Nanobody substitutions against a nuclear transport factor 2 family protein

How does a binder cover hydrophobic side chains when charged ones lie all around them? That is the problem posed by this site on a nuclear transport factor 2 family protein from Actinomycetes. Its helices and loops mix alanine, phenylalanine and methionine with glutamate, aspartate and arginine, and burying the first group pays only if the second keeps its water or finds new partners.

The target sequence is: MTVAEHTTGRFPAEAAVARYFAAIAGRDALAWAENFAADGRSEDPVGGEPVVGREALRAFQQGIFDAFPVMSLRPVTHYYGGHQAAVTWTGHVEADGRGADFDGVNTYEVGADGLIIRQKAFWDMAGVQQQLSQA

The starting nanobody is: EVQLVESGGGLVKPGGSLRLSCAASGFTFSIIMMFWFRQAPGKEREFVSAISKDGRTFYADSVKGRFTISRDNAKNSLYLQMNSLRAEDTAVYYCVTQTLRNYIIFYYWGQGTLVTVSS

The predicted pose of the binder on its target:
């Protein structure tokens, strides 16, 4: 495998995954949402109500940033197959002098145009809530 | 307990206007993102609009320019002014909140108010 001049990797989903985490690191809800297809979906965590469409996604992500002045998500291990990816990550959030550390797995399905059609996140929301309540 | 109670729905002719209200209780309204969603018969729930604690607004493309979301934090109330209504706006409209019960993603839904746009 040779390193591409455009830093695009060997797999179609690589750029979309990179943009996903970069937008969170930059706290940029617009950039985060524009990385999805126009009718793209986020299930975060899986089991909850999916968020569909760029304006809904933008509003959702802005609400997260508003709730957690400190938020980081660091990708750890990337697995790619076709236009899909699974990525493990570690996360940290802080609000009102309380913090939580957690981890999870995201999956991505990416369209031919390089935009996310569907993103899912698997993580223990109740465990995070427990940590934030114990501070 | 979180409660969201919508009102202001009804029958209106195309081109008409309605103003929806949502009375909220059981949480700190002033620090939370508020949403309007709608569901037409046989369709999935659809995002309509949102407003942040700071007053920043978000609109689905289908309603932008016609609908205006607002909030009154002193009254714990959310509003949706709907102008230039069309038949495709016919739906049950839901007030929805993204709560911080130390969860990142949790929506409470009201019972809804029906808007019918018909000749």
């Amino acid at each position: 495998m040779t390193v591409a001049e455009h830093t695009t990797g060997r797999f179609p989903a690589e750029a979309a995954v990179a943009r996903y985490f970069a937008a969170i690191a930059g706290r940029d809800a617009l950039a985060w949402a524009e990385n999805f297809a126009a009718d793209g979906r986020s299930e975060d965590p899986v089991g909850g109500e999916p968020v569909v469409g760029r304006e809904a996604l933008r509003a959702f992500q802005q609400g997260i940033f508003d709730a957690f002045p400190v938020m980081s998500l660091r990708p750890v291990t990337h697995y790619y197959g076709g236009h899909q990816a699974a990525v493990t990550w570690t996360g940290h959030v802080e609000a009102d002098g309380r913090g939580a550390d957690f981890d999870g797995v995201n999956t991505y399905e990416v369209g031919a145009d390089g935009l996310i059609i569907r993103q899912k996140a698997f993580w223990d929301m109740a465990g995070v809530q427990q940590q934030l309540s114990q501070a | 307990e979180v409660q969201l109670v919508e009102s202001g729905g009804g029958l209106v002719k195309p081109g008409g206007s309605l103003r929806l209200s949502c009375a909220a209780s059981g949480f700190t309204f002033s620090i939370i993102m508020m949403f309007w969603f709608r569901q037409a018969p046989g369709k999935e729930r659809e995002f309509v609009s949102a407003i942040s604690k700071d007053g920043r607004t978000f609109y689905a493309d289908s309603v932008k320019g016609r609908f205006t979301i607002s909030r009154d934090n002193a009254k714990n109330s959310l509003y949706l002014q709907m102008n230039s209504l069309r038949a495709e706006d016919t739906a049950v409209y839901y007030c929805v909140t993204q709560t911080l019960r130390n969860y990142i993603i949790f929506y409470y839904w009201g019972q809804g108010t029906l808007v019918t746009v018909s000749s």

All structures and effects on binding described here are computer predictions, not measurements. Residues are numbered sequentially along each chain, without an antibody numbering scheme. Each mutant is compared with the baseline, the best design so far.

At the start, binder M33, F35, F47 and F58 lie against the target helix around A59. Framework residues E44 and R45 form salt bridges with target R41 and E49, while the CDR3 loop reaches target F60, I64, A67 and Q129.

The first mutant is F58W+Q98L+R101Q. Binder F58, in CDR2, rests on target R58, A59 and Q62; in CDR3, Q98 grazes target F60, G63 and I64, and R101 has no stable partner. The combination underperforms in silico and is dropped. W58 keeps the same neighbors and L98 meets target I64, but binder N102 leaves target Q129. No single substitution can be blamed.

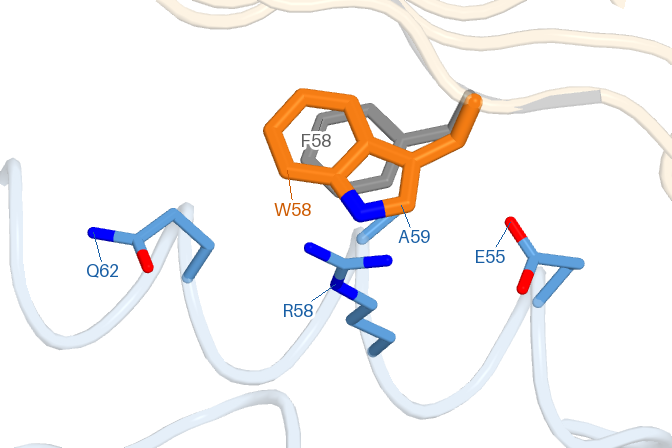
F58W is shown with the old side chain in gray, the new one in orange, and target E55, R58, A59 and Q62 in blue. Dashes in these pictures mark polar contacts in a single prediction; some don't hold up in repeat predictions, and the text doesn't count them.

I105L changes a CDR3 residue that lies against target I64. The calculation favors it, and it becomes the baseline. L105 now contacts target M125, and binder K53 gains target D66. Leucine branches farther from the backbone than isoleucine, which may suit this hydrophobic patch better.

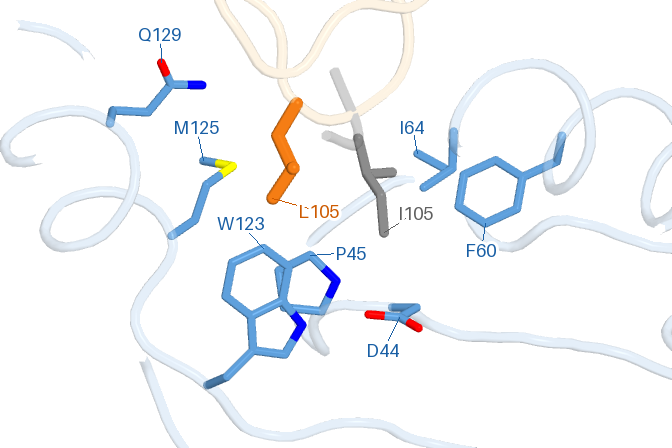
I105L is shown among target residues including I64, W123 and M125.

Y107F removes the hydroxyl from a CDR3 ring that, in this baseline, sits on target E49 and V51. This mutant outperforms in silico and is carried forward. F107 has the same partners, so the gain may come from no longer partly burying a polar group.

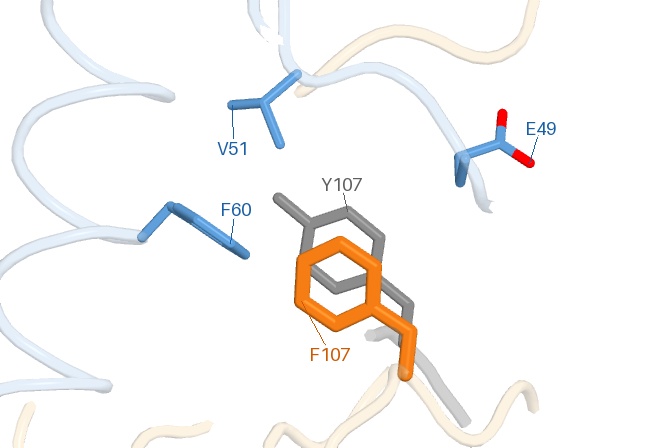
Y107F appears beside target E49, V51 and F60.

Y59H alters a CDR2 residue whose backbone hydrogen-bonds to target E55. The prediction is essentially unchanged, and Y59 stays. Histidine makes the same bond, as expected for a main-chain interaction.

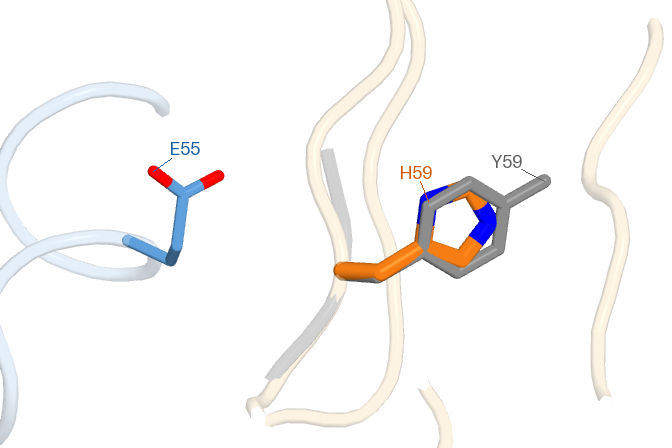
Y59H is drawn with target E55.

F58K puts a flexible, charged chain in place of the ring covering target R58, A59 and Q62. It is strongly disfavored by the calculation. No reliable binding arrangement emerges, plausibly because a flat packing surface is lost and a positive charge arrives near target R58.

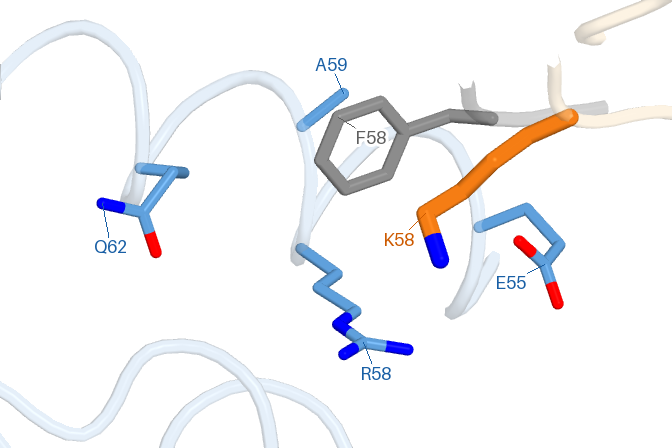
F58K is shown with target E55, R58, A59 and Q62.

R101K exchanges one positive side chain for another at a CDR3 position with no lasting target contact. The calculation is indifferent, so R101 remains. Lysine finds no partner either, which probably explains the tie.

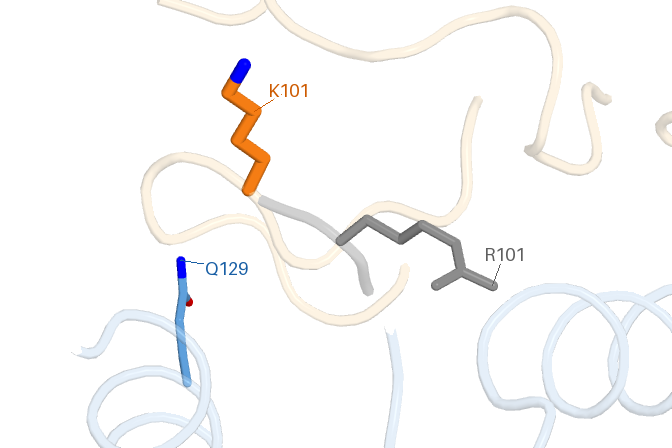
R101K is seen near target Q129, with the old binder overlaid on the new pose.

F35I replaces a CDR1 ring that rests on target A59. The mutant underperforms badly in silico. I35 makes no consistent contact, and binder F106 loses target M125. The shorter, branched side chain apparently cannot reach the helix, and the disturbance may spread to CDR3.

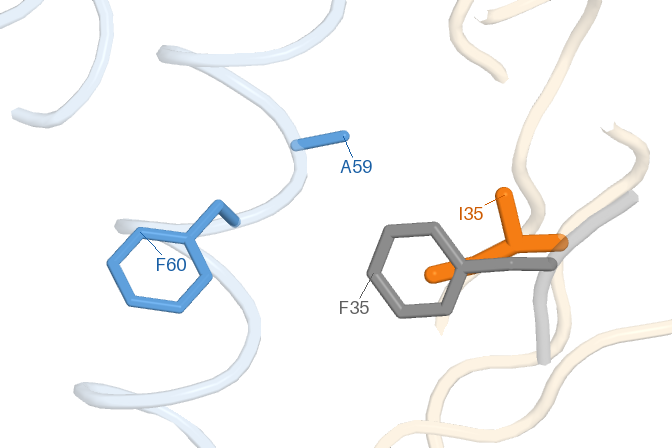
F35I appears with target A59 and F60.

F58M offers a flexible hydrophobic chain where the ring meets target R58, A59 and Q62. The calculation disfavors it heavily. M58 keeps target A59 and Q62 but loses R58, while binder D61 gains a backbone hydrogen bond to target E55 that comes with two negative charges close together. Hydrophobicity alone seems insufficient at this position.

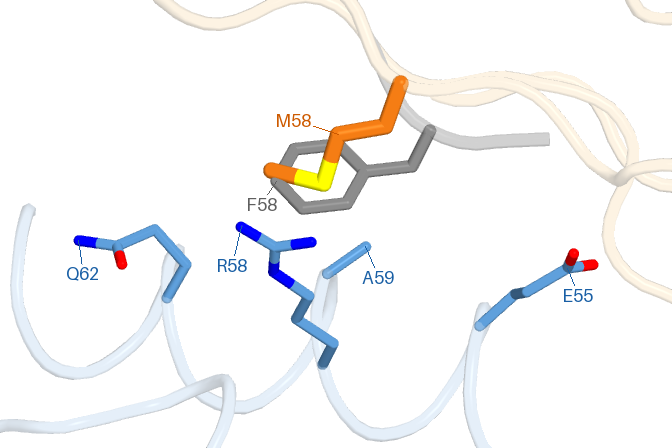
F58M is drawn beside target E55, R58, A59 and Q62.

L100F+L105I+F107Y changes CDR3 where L100 touches target A67, L105 touches target W123 and M125, and F107 touches target E49 and V51. It underperforms by a wide margin in silico. F100 reaches target F68 and A95, and Y107 moves to target F60, but I105 only brushes target M125 and binder F106 loses it. Undoing two favored substitutions probably contributes, leaving the effect of L100F unresolved.

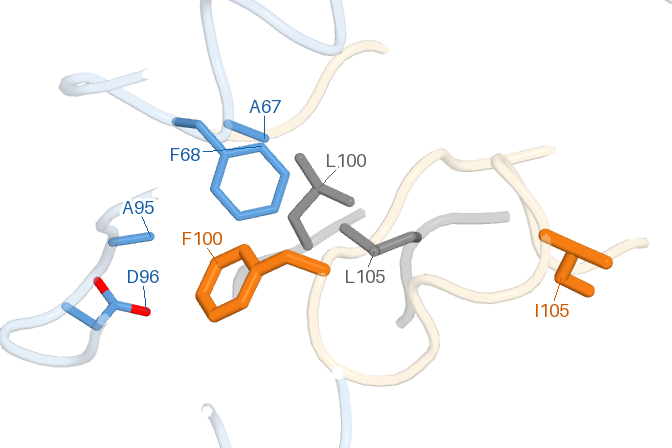
L105I and L100F are shown with target A67, F68, A95 and D96, with the old binder overlaid on the new pose.

F58L tries a branched aliphatic side chain in place of the ring on target R58, A59 and Q62. This is sharply disfavored by the calculation. The complex cannot be modelled with confidence, suggesting that leucine lacks the breadth or flatness needed against this helix.

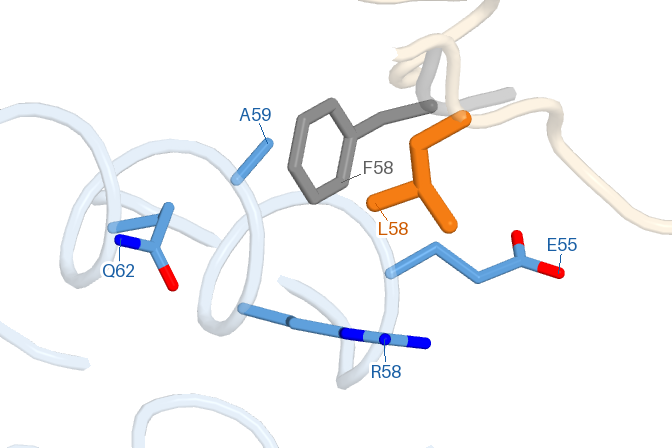
F58L appears with target E55, R58, A59 and Q62.

Q98V replaces a glutamine that now hydrogen-bonds to the backbone of target F60 and lies against target F60 and G63. The mutant greatly underperforms in silico. V98 merely grazes target I64, and new packing of binder F35 on target F60 and binder R45 on target E49 does not compensate. Valine is short and has no side-chain amide, so lost reach and hydrogen bonding are the likely causes.

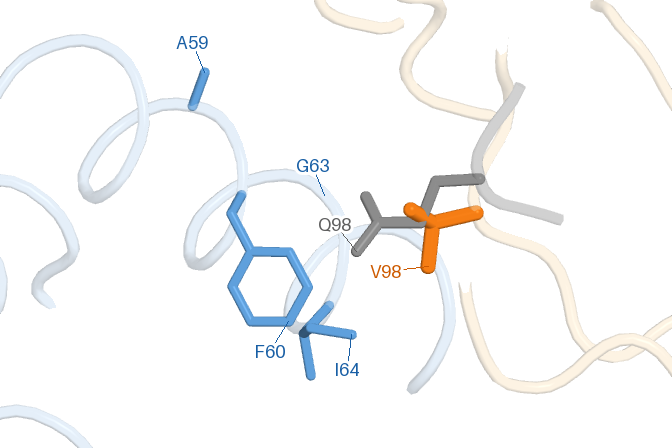
Q98V is shown with target A59, F60, G63 and I64.

I104D+L105E+F107L puts two acids and a smaller hydrophobic residue into CDR3. Beforehand, I104 skims target Q129, L105 rests on target W123 and M125, and F107 lies on target E49 and V51. The calculation favors the combination, and all three substitutions enter the baseline.

The nanobody settles into a shifted pose. D104 forms a main-chain-to-main-chain hydrogen bond with target G48, E105 lies against target G48 and bonds to the backbone of E49, and L107 meets target F60. Binder F35 gains packing on target F60 as binder Q98 loses it, the backbone of binder L100 bonds to target Q129, and binder Y103 reaches target A126. Engaging the target loop's backbone may explain the gain, but the credit belongs to the set.

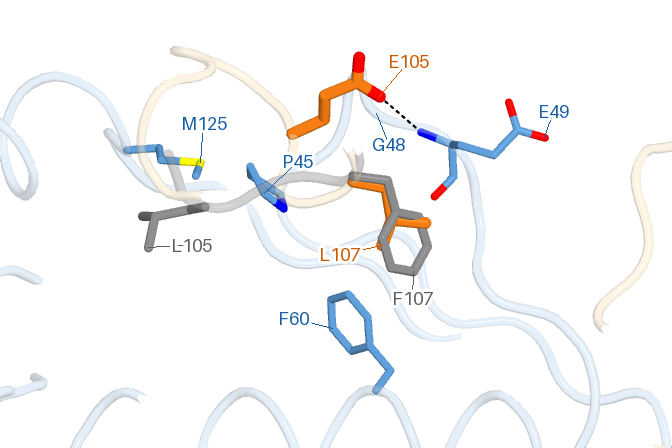
L105E and F107L are drawn with target P45, G48, E49, F60 and M125, with the old binder overlaid on the new pose.

T57Y enlarges a CDR2 residue that has no persistent target partner. The computed result is level with the baseline, which keeps T57. Tyrosine only brushes target E55 and R58, and binder R56 no longer sits near the like charge of target R58. These changes appear too peripheral to matter.

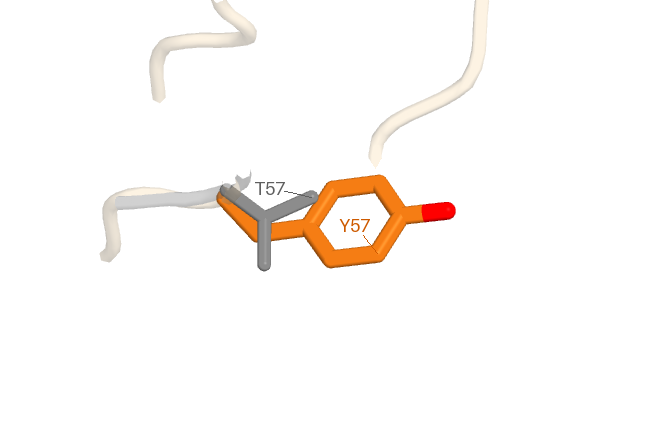
T57Y is shown with no target residue near enough to draw.

F35L+A50I+T57H alters CDR1 and CDR2 together. F35 contacts target A59 and F60, A50 just reaches target A59, and T57 has no regular contact. The calculation strongly disfavors this mutant and yields no dependable pose. Losing the ring would fit the F35I result, although crowding by I50 or an effect of H57 cannot be excluded.

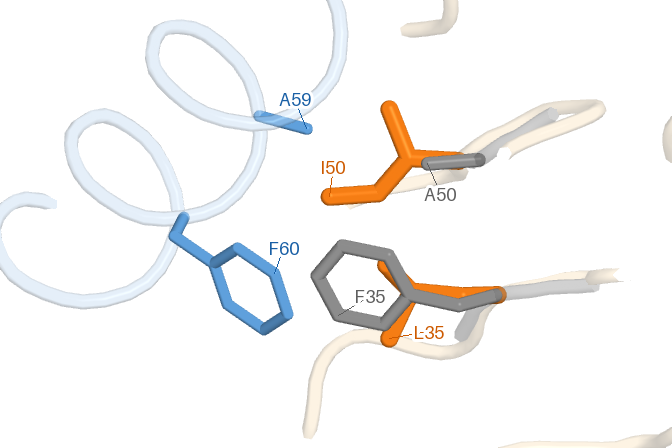
F35L and A50I appear beside target A59 and F60.

L107W places a bulky indole where leucine meets target F60. It underperforms in silico. W107 touches both target E49 and F60, but binder Q98 loses its bond to the F60 backbone and its contact with target G63. Binder Y103 trades packing on target A126 for a backbone bond to target Q129. The added bulk may cost more among its neighbors than it gains locally.

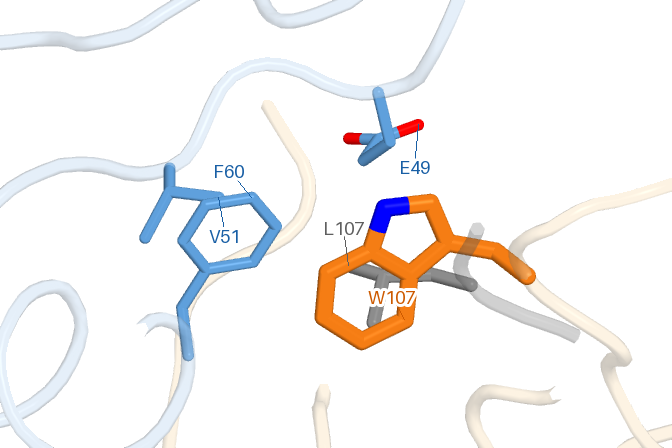
L107W is drawn with target E49, V51 and F60.

F58L is now made in the shifted baseline, where the ring covers target E55, R58 and A59. It is heavily disfavored by the calculation. Once more no trustworthy complex forms, so the preference for phenylalanine seems to survive the CDR3 rearrangement.

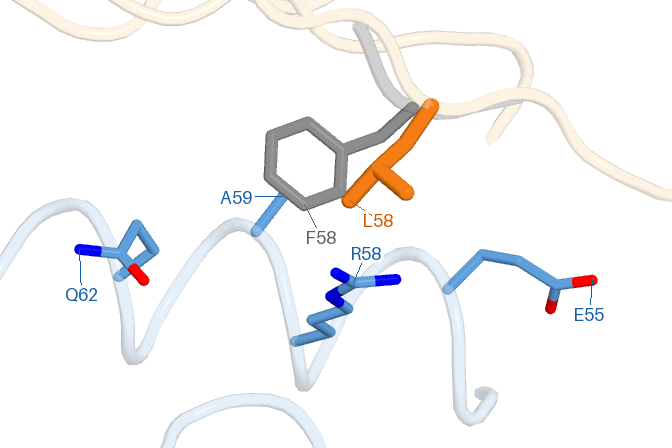
F58L is shown beside target E55, R58, A59 and Q62.

D104I restores isoleucine where the binder's backbone bonds to that of target G48. The prediction hardly moves, and D104 is retained. I104 lightly touches target P45, G47, G48 and M125, while binder L100 swaps its bond to target Q129 for packing. Aspartate itself therefore seems dispensable.

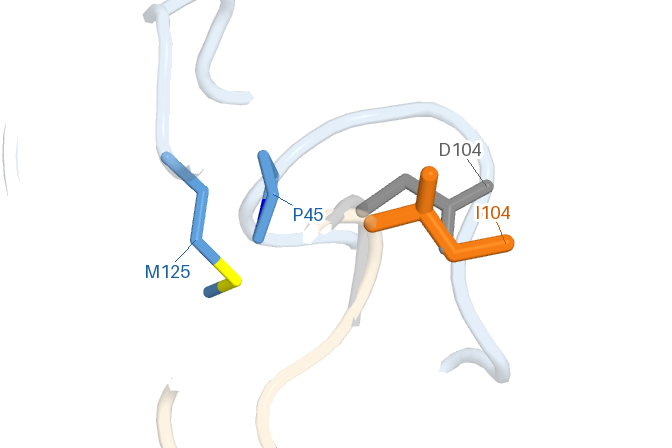
D104I appears with target P45 and M125.

E105N shortens and neutralizes the residue that lies on target G48 and bonds to the backbone of target E49. The two designs are about even in silico, so E105 stays. N105 only grazes target G48, E49 and M125, but binder Q98 regains packing on target F60, perhaps offsetting the loss.

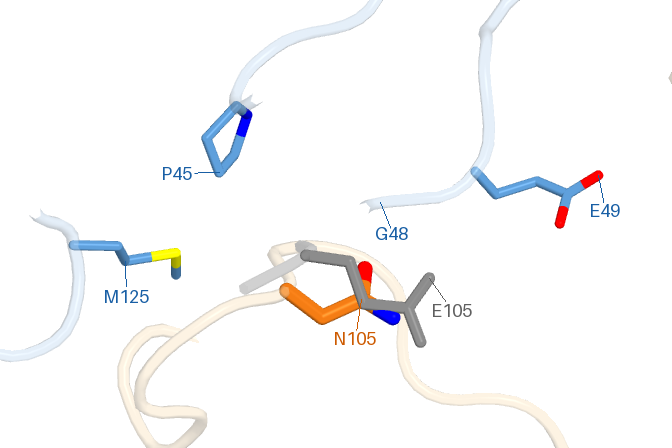
E105N is drawn with target P45, G48, E49 and M125.

The best design in the series differs from the start by I104D+I105E+Y107L, which supersedes the interim L105 and F107. It far outperforms the start in silico, and its interface is predicted with confidence.

Its sequence is: EVQLVESGGGLVKPGGSLRLSCAASGFTFSIIMMFWFRQAPGKEREFVSAISKDGRTFYADSVKGRFTISRDNAKNSLYLQMNSLRAEDTAVYYCVTQTLRNYDEFLYWGQGTLVTVSS

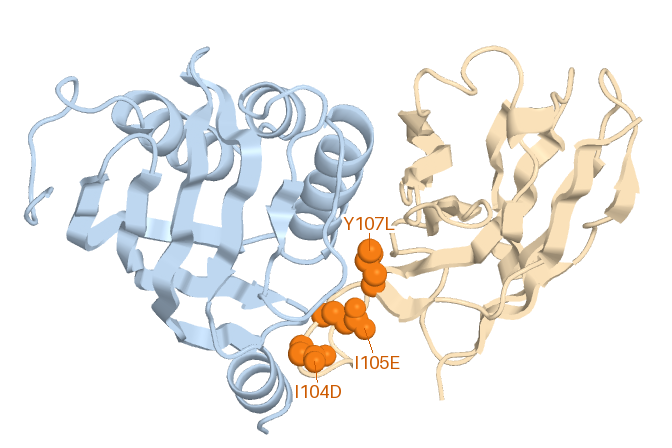
The final complex is shown with the target in pale blue, the binder in pale orange, and side chains that differ from the start as orange spheres.

Against this target, the predictions favor phenylalanines at binder positions 35 and 58, both resting on the helix at target A59, and a glutamine at 98 that can bond to the backbone of target F60. Binder F106, never itself varied, covers target P45, F60, I64, W123 and M125, and its contact with M125 disappears in two strongly disfavored mutants. Around it, the calculation favors D104, E105 and L107 as a set, though either acid can be replaced singly with little effect. Binder positions 57, 59 and 101 tolerate the single substitutions tried. The predictions argue against aliphatic or charged replacements at 58, a branched aliphatic at 35, a short nonpolar residue at 98, and a side chain as large as tryptophan at 107.